Scientist: How does an antibody grip a mostly helical surface where leucine, methionine and isoleucine lie beside acidic side chains? That is the problem posed by this site on the hybrid sensory histidine kinase BarA from Rosistilla.

The target sequence is: MNEEHSLRFANALKRLSGDAELLTAMASIVSDDAPEIVTELETQLQAGDTTAIVAAAHKLKGMCSTFEEGHPVSLLEDVIHSARGGAVDEARITYSRCAPEIHELLQEIANLRDG

The starting antibody Fv is: VH: EVQLVESGAEVKKPGSSVKVSCKASGGIFSNFIISWVRQAPGQGLEWMGRILIILDSTRYAQKFQGRVTITADESTSTAYMELSSLRSEDTAVYYCARLGFYDGQFYMAYWGQGTTVTVSS VL: QSALTQPASVSGSLGQSVTISCTGTSSDIGGYDGVSWYQQHPGKAPNLMIYDSNRASGVSNRFSGSKSGNTASLTISGLQAEDEADYYCSSLLRSKVFVFGGGTKLTVL

Modelled complex:
């Protein structure tokens, strides 16, 4: 793990008690699994299935939260809250605002896997 | 030292389900990545899937997609593999294994003793 | 079912060396996704022997792993009777699932 990646994910590394190999292993697994979950969330937001939106958004938030506790991951909690309240259009708007940054975060996580 | 102790042998009827447990010790369970591997009599090893426990993140081999569910209970340090719609071909020894990770490579560092599941009418 | 190919059996005499091959596509072998090797005696769980070129803890230095191109090799020198077992290679495929080779039965003559 190079020095720039160590700085970006310093808080994540602290949460894992300094275990850089585990952080890198988690990055590998998230990079393998997250694309399917993003696709599912986007599909269900289009469909308006609130139960499925909540399930997919919870899963994506859980995968990313070790790496980033704040923005953009915190906005996934707002997506969940809106969907639970039946406010599908609010959930869609919130997601559209955070989606590019979620993609960027997932790319940063994938880069951590490589080094 | 990591140790994995699996539940006892099971005899099941076709069409039913089986849930094998894998109790872990010797580390921080939430940090474990647990794989399930089976071996039919006289056959080779067959990977079924894995879970990264801290993220509740699973991946399954395509052959088992839709029939297998891998879960974990952090309060008891136990992972589970449930296989549904059992057939006679599912007769096998089922192993849990804890993955190690080094320099970009995953490997099955520690193995349970195996659970024999027999599916017969 | 396996993208990793092993010979079904190999044999060697006591005290000699034997090599077991594991061949796949470039997406299966090489880089970070090297192979690991497992020994299994009858009725027992598999036991990790080698991950890439590293020996697992407690494994004799008679066991070594190497790779060249799309082929990984497990070499056992100074062959002993207790080395008679089944040996499996494993790797992570590009589809992000693990696969095992078909296994190689080692007979010690």
């Amino acid at each position: 793990m190079n020095e720039e990646h160590s700085l970006r994910f310093a808080n994540a590394l602290k949460r894992l008690s300094g275990d850089a190999e585990l952080l890198t292993a988690m990055a590998s697994i998230v990079s393998d699994d997250a694309p399917e979950i993003v696709t599912e969330l986007e599909t269900q937001l289009q469909a308006g299935d609130t139960t499925a939106i909540v399930a997919a958004a919870h899963k994506l938030k859980g995968m990313c939260s070790t790496f980033e506790e704040g923005h953009p991951v915190s906005l996934l909690e707002d997506v969940i809250h809106s969907a639970r309240g039946g406010a599908v259009d609010e959930a869609r708007i919130t997601y559209s605002r955070c989606a590019p940054e979620i993609h960027e975060l997932l790319q940063e996580i994938a880069n951590l896997r490589d080094g | 030292e990591v140790q994995l102790v699996e539940s006892g042998a099971e005899v099941k009827k076709p069409g039913s389900s089986v849930k094998v447990s894998c109790k872990a010790s010797g580390g921080i369970f939430s940090n474990f990545i647990i794989s399930w591997v089976r071996q039919a009599p006289g056959q080779g090893l067959e990977w079924m899937g894995r879970i990264l426990i801290i993220l509740d993140s699973t991946r399954y081999a395509q052959k088992f997609q839709g029939r297998v569910t891998i879960t974990a209970d952090e309060s008891t340090s136990t992972a589970y593999m449930e296989l549904s719609s059992l057939r006679s071909e599912d007769t096998a020894v089922y192993y849990c294994a804890r993955l190690g990770f080094y320099d970009g490579q995953f490997y099955m560092a520690y193995w349970g003793q195996g659970t024999t599941v027999t599916v017969s009418s | 079912q396996s993208a990793l190919t092993q010979p079904a059996s190999v044999s060697g005499s006591l005290g000699q060396s034997v090599t077991i091959s594991c061949t796949g596509t470039s997406s299966d072998i090489g880089g970070y996704d090297g192979v690991s090797w497992y020994q299994q005696h009858p009725g027992k769980a598999p036991n990790l022997m080698i991950y890439d070129s590293n020996r697992a803890s407690g494994v004799s230095n008679r066991f070594s792993g190497s790779k060249s191109g799309n082929t990984a090799s497990l070499t056992i020198s100074g062959l002993q009777a207790e080395d008679e077992a089944d040996y499996y290679c494993s790797s992570l495929l590009r589809s992000k699932v693990f696969v095992f080779g078909g296994g190689t039965k080692l007979t010690v003559l």

Colleague: All structures and binding effects here are predicted by computation, not measured in a laboratory. Numbering is sequential along each chain. Each variant is built from and compared with the reference, the best design so far.

Scientist: What does heavy-chain F101→A do?

Colleague: F101, in CDR-H3, rests against target T24 and A25. The substitution is predicted to be damaging. The variant cannot be placed reliably, so lost ring packing is only a plausible explanation.

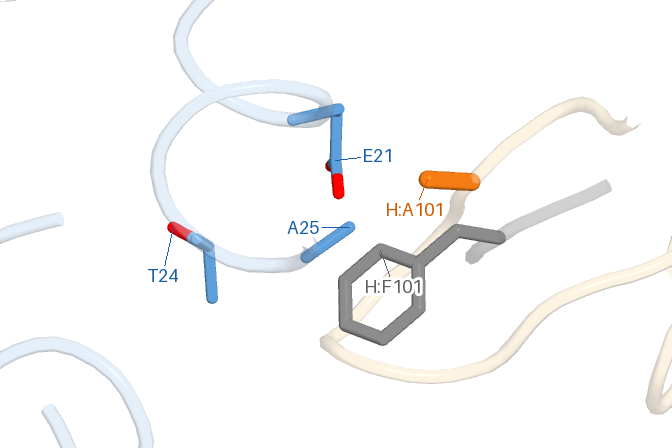
Heavy-chain F101→A beside target E21, T24 and A25, with the old side chain gray, the new one orange and target residues blue. Here and below, any dashes link polar atoms that lie close in one sampled model; the description keeps to bonds found in a majority of the models.

Scientist: And heavy-chain N31→H?

Colleague: N31, in CDR-H1, touches target L22. The variant outperforms the start in silico and becomes the reference. Histidine keeps that contact and adds target L16, probably because its flat ring covers more nonpolar surface than the small amide.

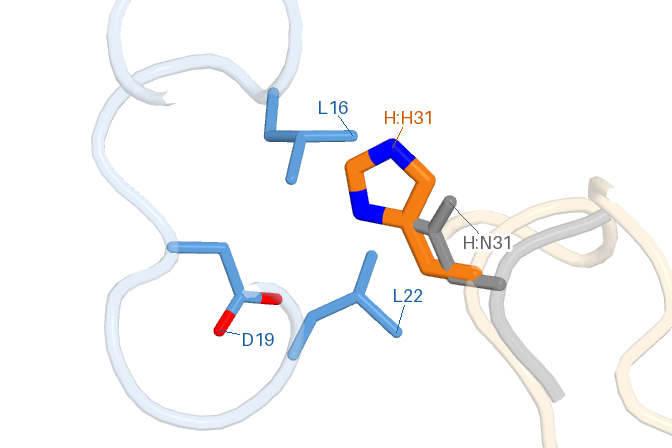
Heavy-chain N31→H with target L16, D19 and L22.

Scientist: What about heavy-chain G100→P + F106→E?

Colleague: Both lie in CDR-H3, where G100 grazes target E21 and F106 covers target A25, S28 and I29. The pair is predicted to be severely harmful. The antibody sits differently, and neither new residue holds a contact. Proline may distort the loop, or glutamate may suit the largely nonpolar patch poorly.

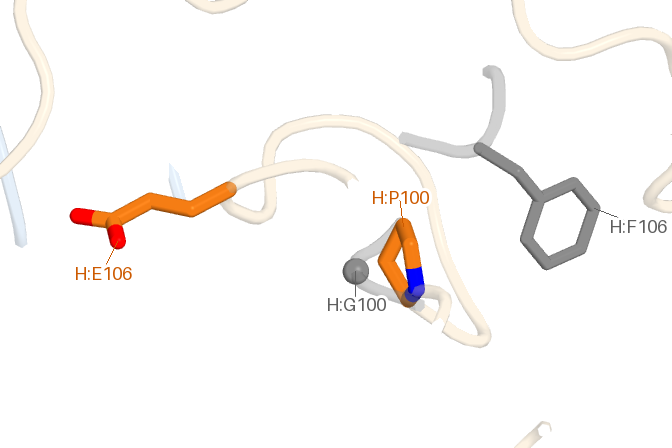
Heavy-chain G100→P + F106→E, with the old binder laid onto the new pose.

Scientist: How does heavy-chain H31→F + R59→G fare?

Colleague: H31 touches target L16 and L22. R59, in CDR-H2, hydrogen-bonds to the backbone of target D32 and forms a salt bridge with D33. This variant underperforms in silico. Phenylalanine keeps both leucine contacts, but glycine holds none. Heavy-chain S57 loses its hydrogen bond to target D33, while light-chain K96 gains a salt bridge with target E36. The lost polar contacts may be responsible, though neither substitution is isolated.

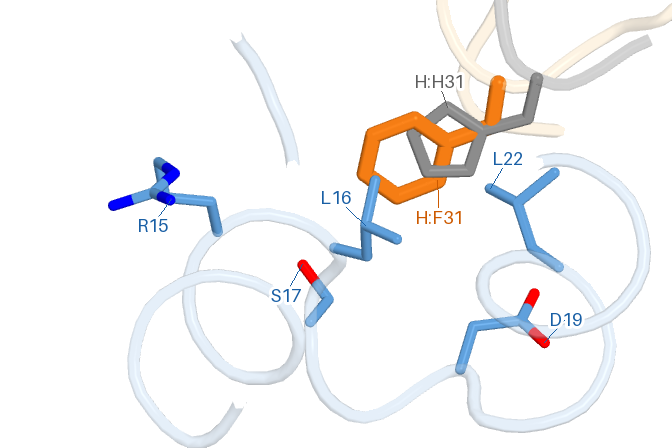
Heavy-chain H31→F with target R15, L16, S17, D19 and L22.

Scientist: What happens with heavy-chain R50→I?

Colleague: R50, in CDR-H2, lies against target I29 and pairs with the charge of D33. Isoleucine is predicted to be harmful. It makes no lasting contact, and heavy-chain R59 trades its backbone hydrogen bond to target D32 for a salt bridge. The cause could be arginine's lost contacts or an awkward fit of the branched replacement.

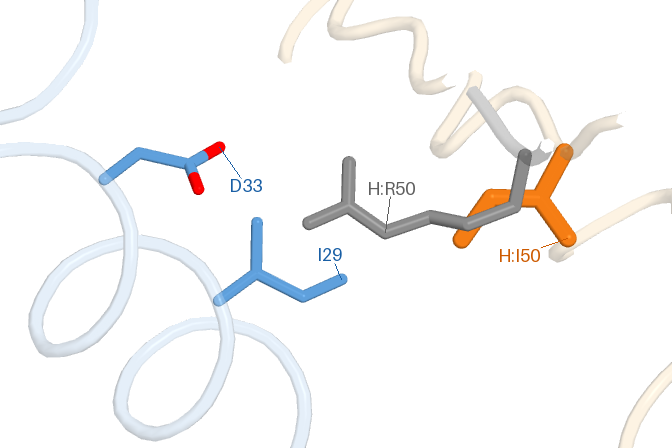
Heavy-chain R50→I with target I29 and D33.

Scientist: And heavy-chain L55→F?

Colleague: L55, in CDR-H2, nestles against target M26 and M63. Phenylalanine underperforms it in silico, despite keeping both methionines and adding target V30, G62 and T66. The contacts do not explain this; perhaps the rigid ring fits less comfortably than leucine.

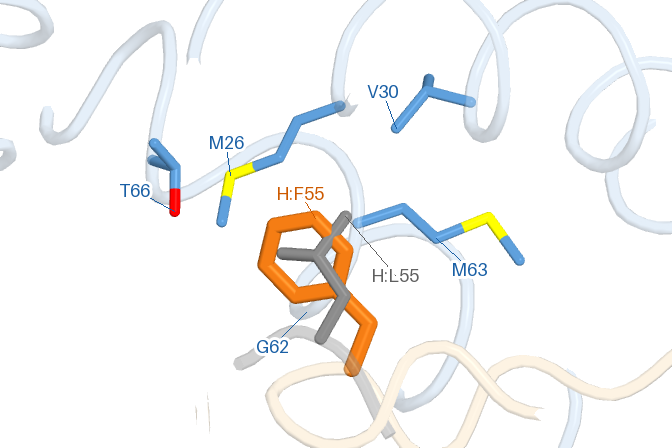
Heavy-chain L55→F with target M26, V30, G62, M63 and T66.

Scientist: What of heavy-chain L55→Y + F101→W?

Colleague: L55 meets those same methionines. In this reference, F101 touches target T24, A25 and S28, and its backbone hydrogen-bonds to E21. The combination is predicted to be very damaging. The pose changes: tyrosine contacts target E21 and hydrogen-bonds to T24, while tryptophan contacts target M26 and hydrogen-bonds to T66. The original arrangement may lack room for one or both larger rings.

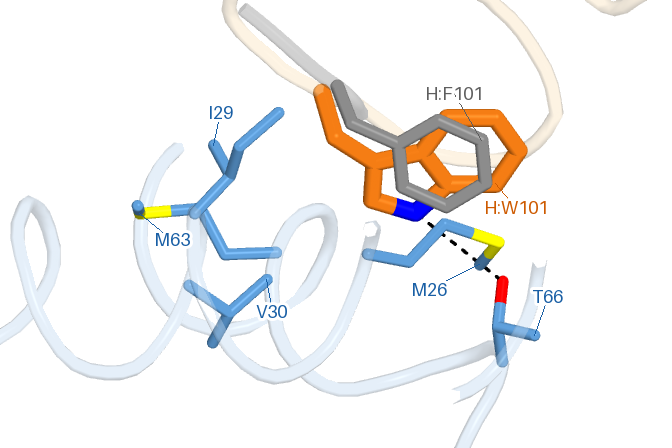
Heavy-chain F101→W with target M26, I29, V30, M63 and T66, the old binder laid onto the new pose.

Scientist: How about heavy-chain R50→G?

Colleague: This removes the arginine that meets target I29 and D33. It is predicted to be tolerated, with no real change, and the reference keeps R50. Glycine makes no stable contact, but its neighbors adjust. Heavy-chain L55 reaches target I29, heavy-chain R59 again switches to a salt bridge with target D32, and light-chain K96 hydrogen-bonds to target S28, which heavy-chain F106 releases. The R50 salt bridge thus looks dispensable, suggesting that isoleucine's problem is its own shape.

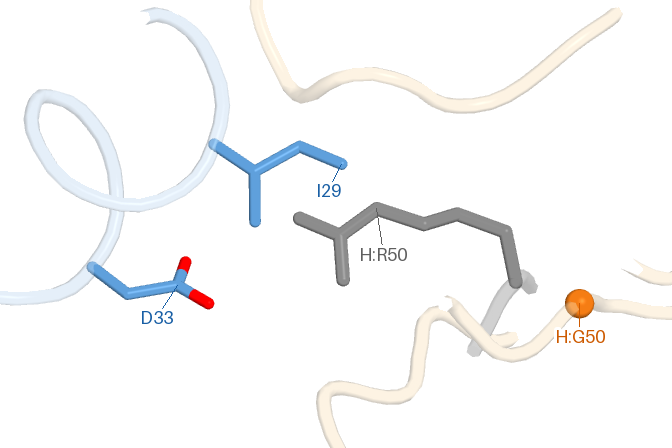
Heavy-chain R50→G with target I29 and D33.

Scientist: What does heavy-chain H31→R do?

Colleague: H31 sits against target L16 and L22. Arginine is predicted to be highly damaging. There is no trustworthy pose to inspect, but a long, charged side chain may suit those leucines poorly, even with target D19 nearby.

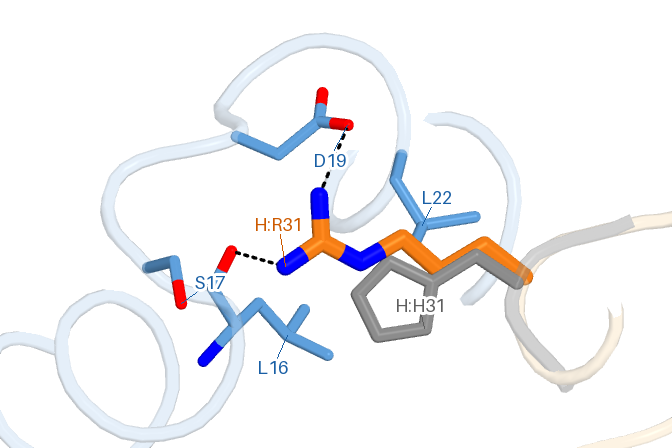
Heavy-chain H31→R with target L16, S17, D19 and L22.

Scientist: And heavy-chain H31→L?

Colleague: Compared with histidine on the same two leucines, this variant underperforms in silico. The new side chain reaches only target L22, and heavy-chain I54 loses target M26. Heavy-chain R59 gains packing against target D32, and heavy-chain D103 a backbone hydrogen bond to target E21, apparently without compensating. Shape seems to matter more here than hydrophobicity alone.

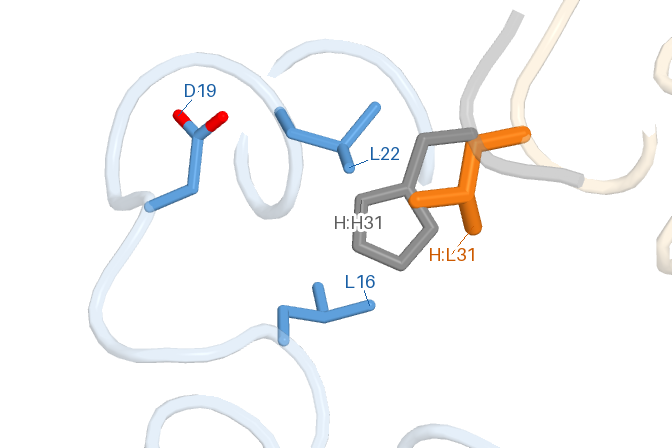
Heavy-chain H31→L with target L16, D19 and L22.

Scientist: What about heavy-chain R59→E + light-chain K96→A?

Colleague: R59 engages target D33 and the backbone of D32, while K96, in CDR-L3, forms a salt bridge with target D32. The pair is predicted to be advantageous and joins the reference. Alanine touches target I29, although glutamate sits near the like charge of target D33.

Elsewhere, light-chain R94 gains a salt bridge with target D33, light-chain S95 hydrogen-bonds to the backbone of target S28, and heavy-chain H31 reaches target D19. Heavy-chain L55 loses target M63, and heavy-chain S57 its bond to target D33. The new CDR-L3 contacts may outweigh the losses and the repulsion, but neither substitution can take the credit alone.

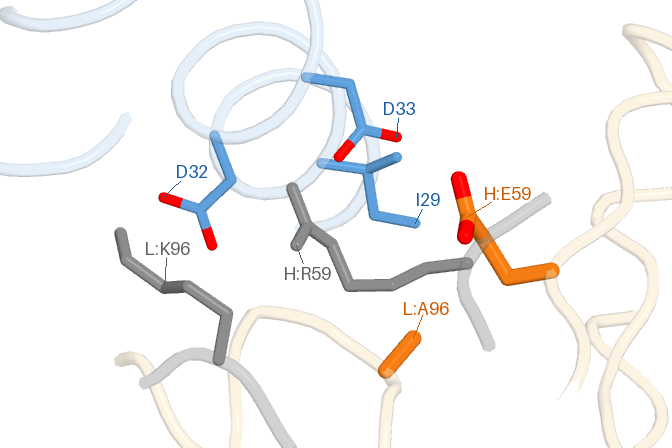
Heavy-chain R59→E + light-chain K96→A with target I29, D32 and D33.

Scientist: How does heavy-chain F101→L fare?

Colleague: F101 covers target T24, A25 and S28, with a backbone hydrogen bond to E21. The variant underperforms by a wide margin in silico. Leucine instead touches target E21, L22 and A25, without that bond. Heavy-chain H31 also loses target D19, and heavy-chain F106 loses target S28. The phenyl ring probably helps seat the surrounding loops.

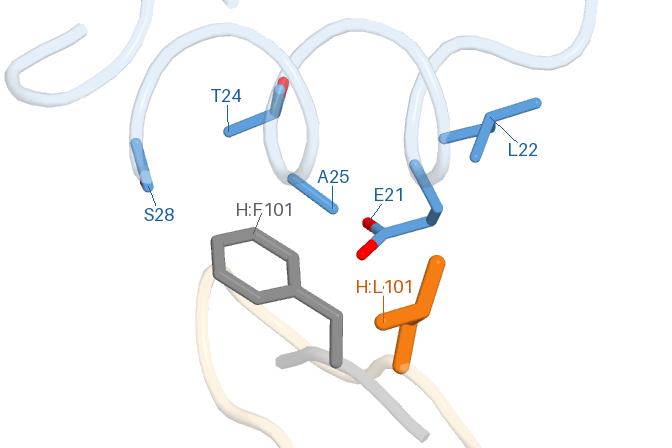
Heavy-chain F101→L with target E21, L22, T24, A25 and S28.

Scientist: What happens with heavy-chain S57→L?

Colleague: S57, in CDR-H2, has no persistent target contact in this reference. Leucine is predicted to be helpful and is carried forward. It reaches target M63, while light-chain R94 gains packing against target D32 and heavy-chain F101 loses target S28. The likely benefit is that an idle polar side chain gives way to a nonpolar partner for methionine.

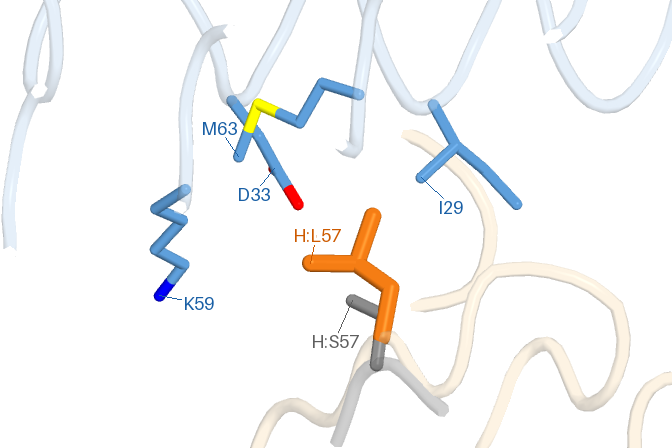
Heavy-chain S57→L with target I29, D33, K59 and M63.

Scientist: And light-chain D33→N?

Colleague: This CDR-L1 aspartate does not consistently touch the target. The substitution is predicted to be harmless but brings no gain, so the reference stands. Asparagine makes no lasting contact either, which probably explains why removing the charge matters little.

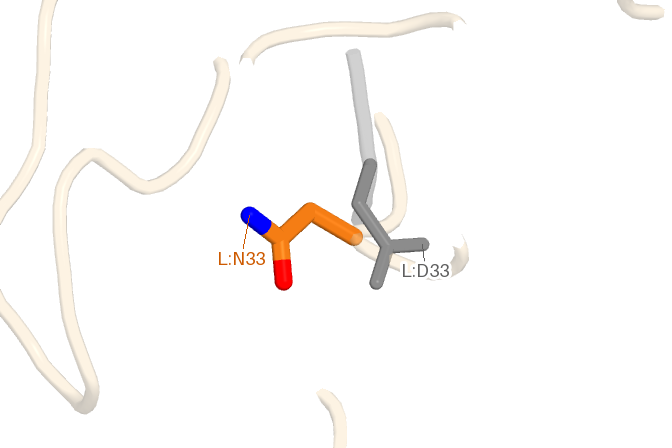
Close-up of light-chain D33→N.

Scientist: What of heavy-chain F101→W + light-chain S95→L?

Colleague: F101 rests on target T24 and A25. S95, in CDR-L3, fits against target S28, I29 and D32, hydrogen-bonding to D32 and the backbone of S28. Together the substitutions are predicted to be very harmful. Tryptophan keeps phenylalanine's contacts, but leucine touches only target S28 and makes none of serine's hydrogen bonds. Their loss is a plausible cause, though tryptophan's bulk may contribute.

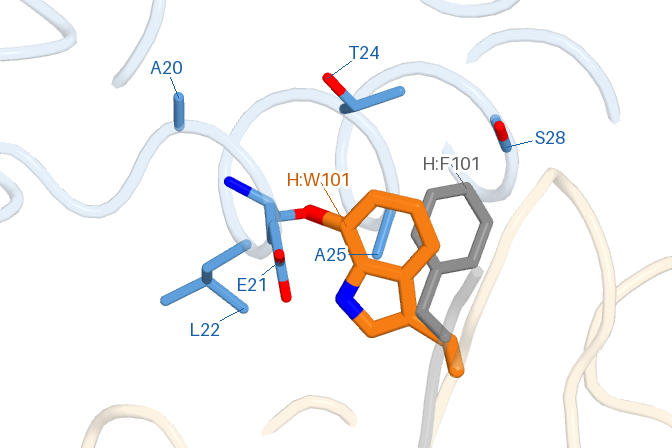
Heavy-chain F101→W with target A20, E21, L22, T24, A25 and S28.

Scientist: Which design ranks best overall?

Colleague: The one carrying heavy-chain N31→H + S57→L + R59→E and light-chain K96→A. It far outperforms the start in silico, and its interface is predicted with confidence.

Its sequence is: VH: EVQLVESGAEVKKPGSSVKVSCKASGGIFSHFIISWVRQAPGQGLEWMGRILIILDLTEYAQKFQGRVTITADESTSTAYMELSSLRSEDTAVYYCARLGFYDGQFYMAYWGQGTTVTVSS VL: QSALTQPASVSGSLGQSVTISCTGTSSDIGGYDGVSWYQQHPGKAPNLMIYDSNRASGVSNRFSGSKSGNTASLTISGLQAEDEADYYCSSLLRSAVFVFGGGTKLTVL

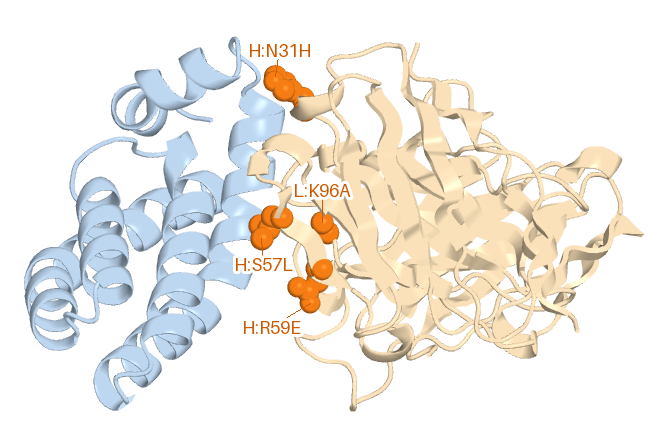
The whole final complex, with the target pale blue, the binder pale orange and side chains that differ from the start as orange spheres.

Scientist: So what does this target want from a binder?

Colleague: The predictions favor nonpolar packing edged with polar contacts. On the heavy chain, that means aliphatic side chains at 52, 54, 55 and 57 over target M26, I29 and M63, and phenylalanines at 101 and 106 along target T24, A25, S28 and I29. Histidine at heavy-chain 31 spans target L16 and L22 while hydrogen-bonding to D19.

Around target D32 and D33, they favor light-chain R94 for a salt bridge and light-chain S95 for hydrogen bonds, with a small light-chain A96 accompanied by heavy-chain E59. Not every salt bridge appears necessary, since heavy-chain 50 tolerates glycine, though not isoleucine.

They argue against alanine or leucine at heavy-chain 101, arginine or leucine at heavy-chain 31, and an aromatic ring at heavy-chain 55. Tryptophan at heavy-chain 101 also looks risky, as does replacing heavy-chain G100, heavy-chain F106 or light-chain S95, although that evidence comes only from paired substitutions.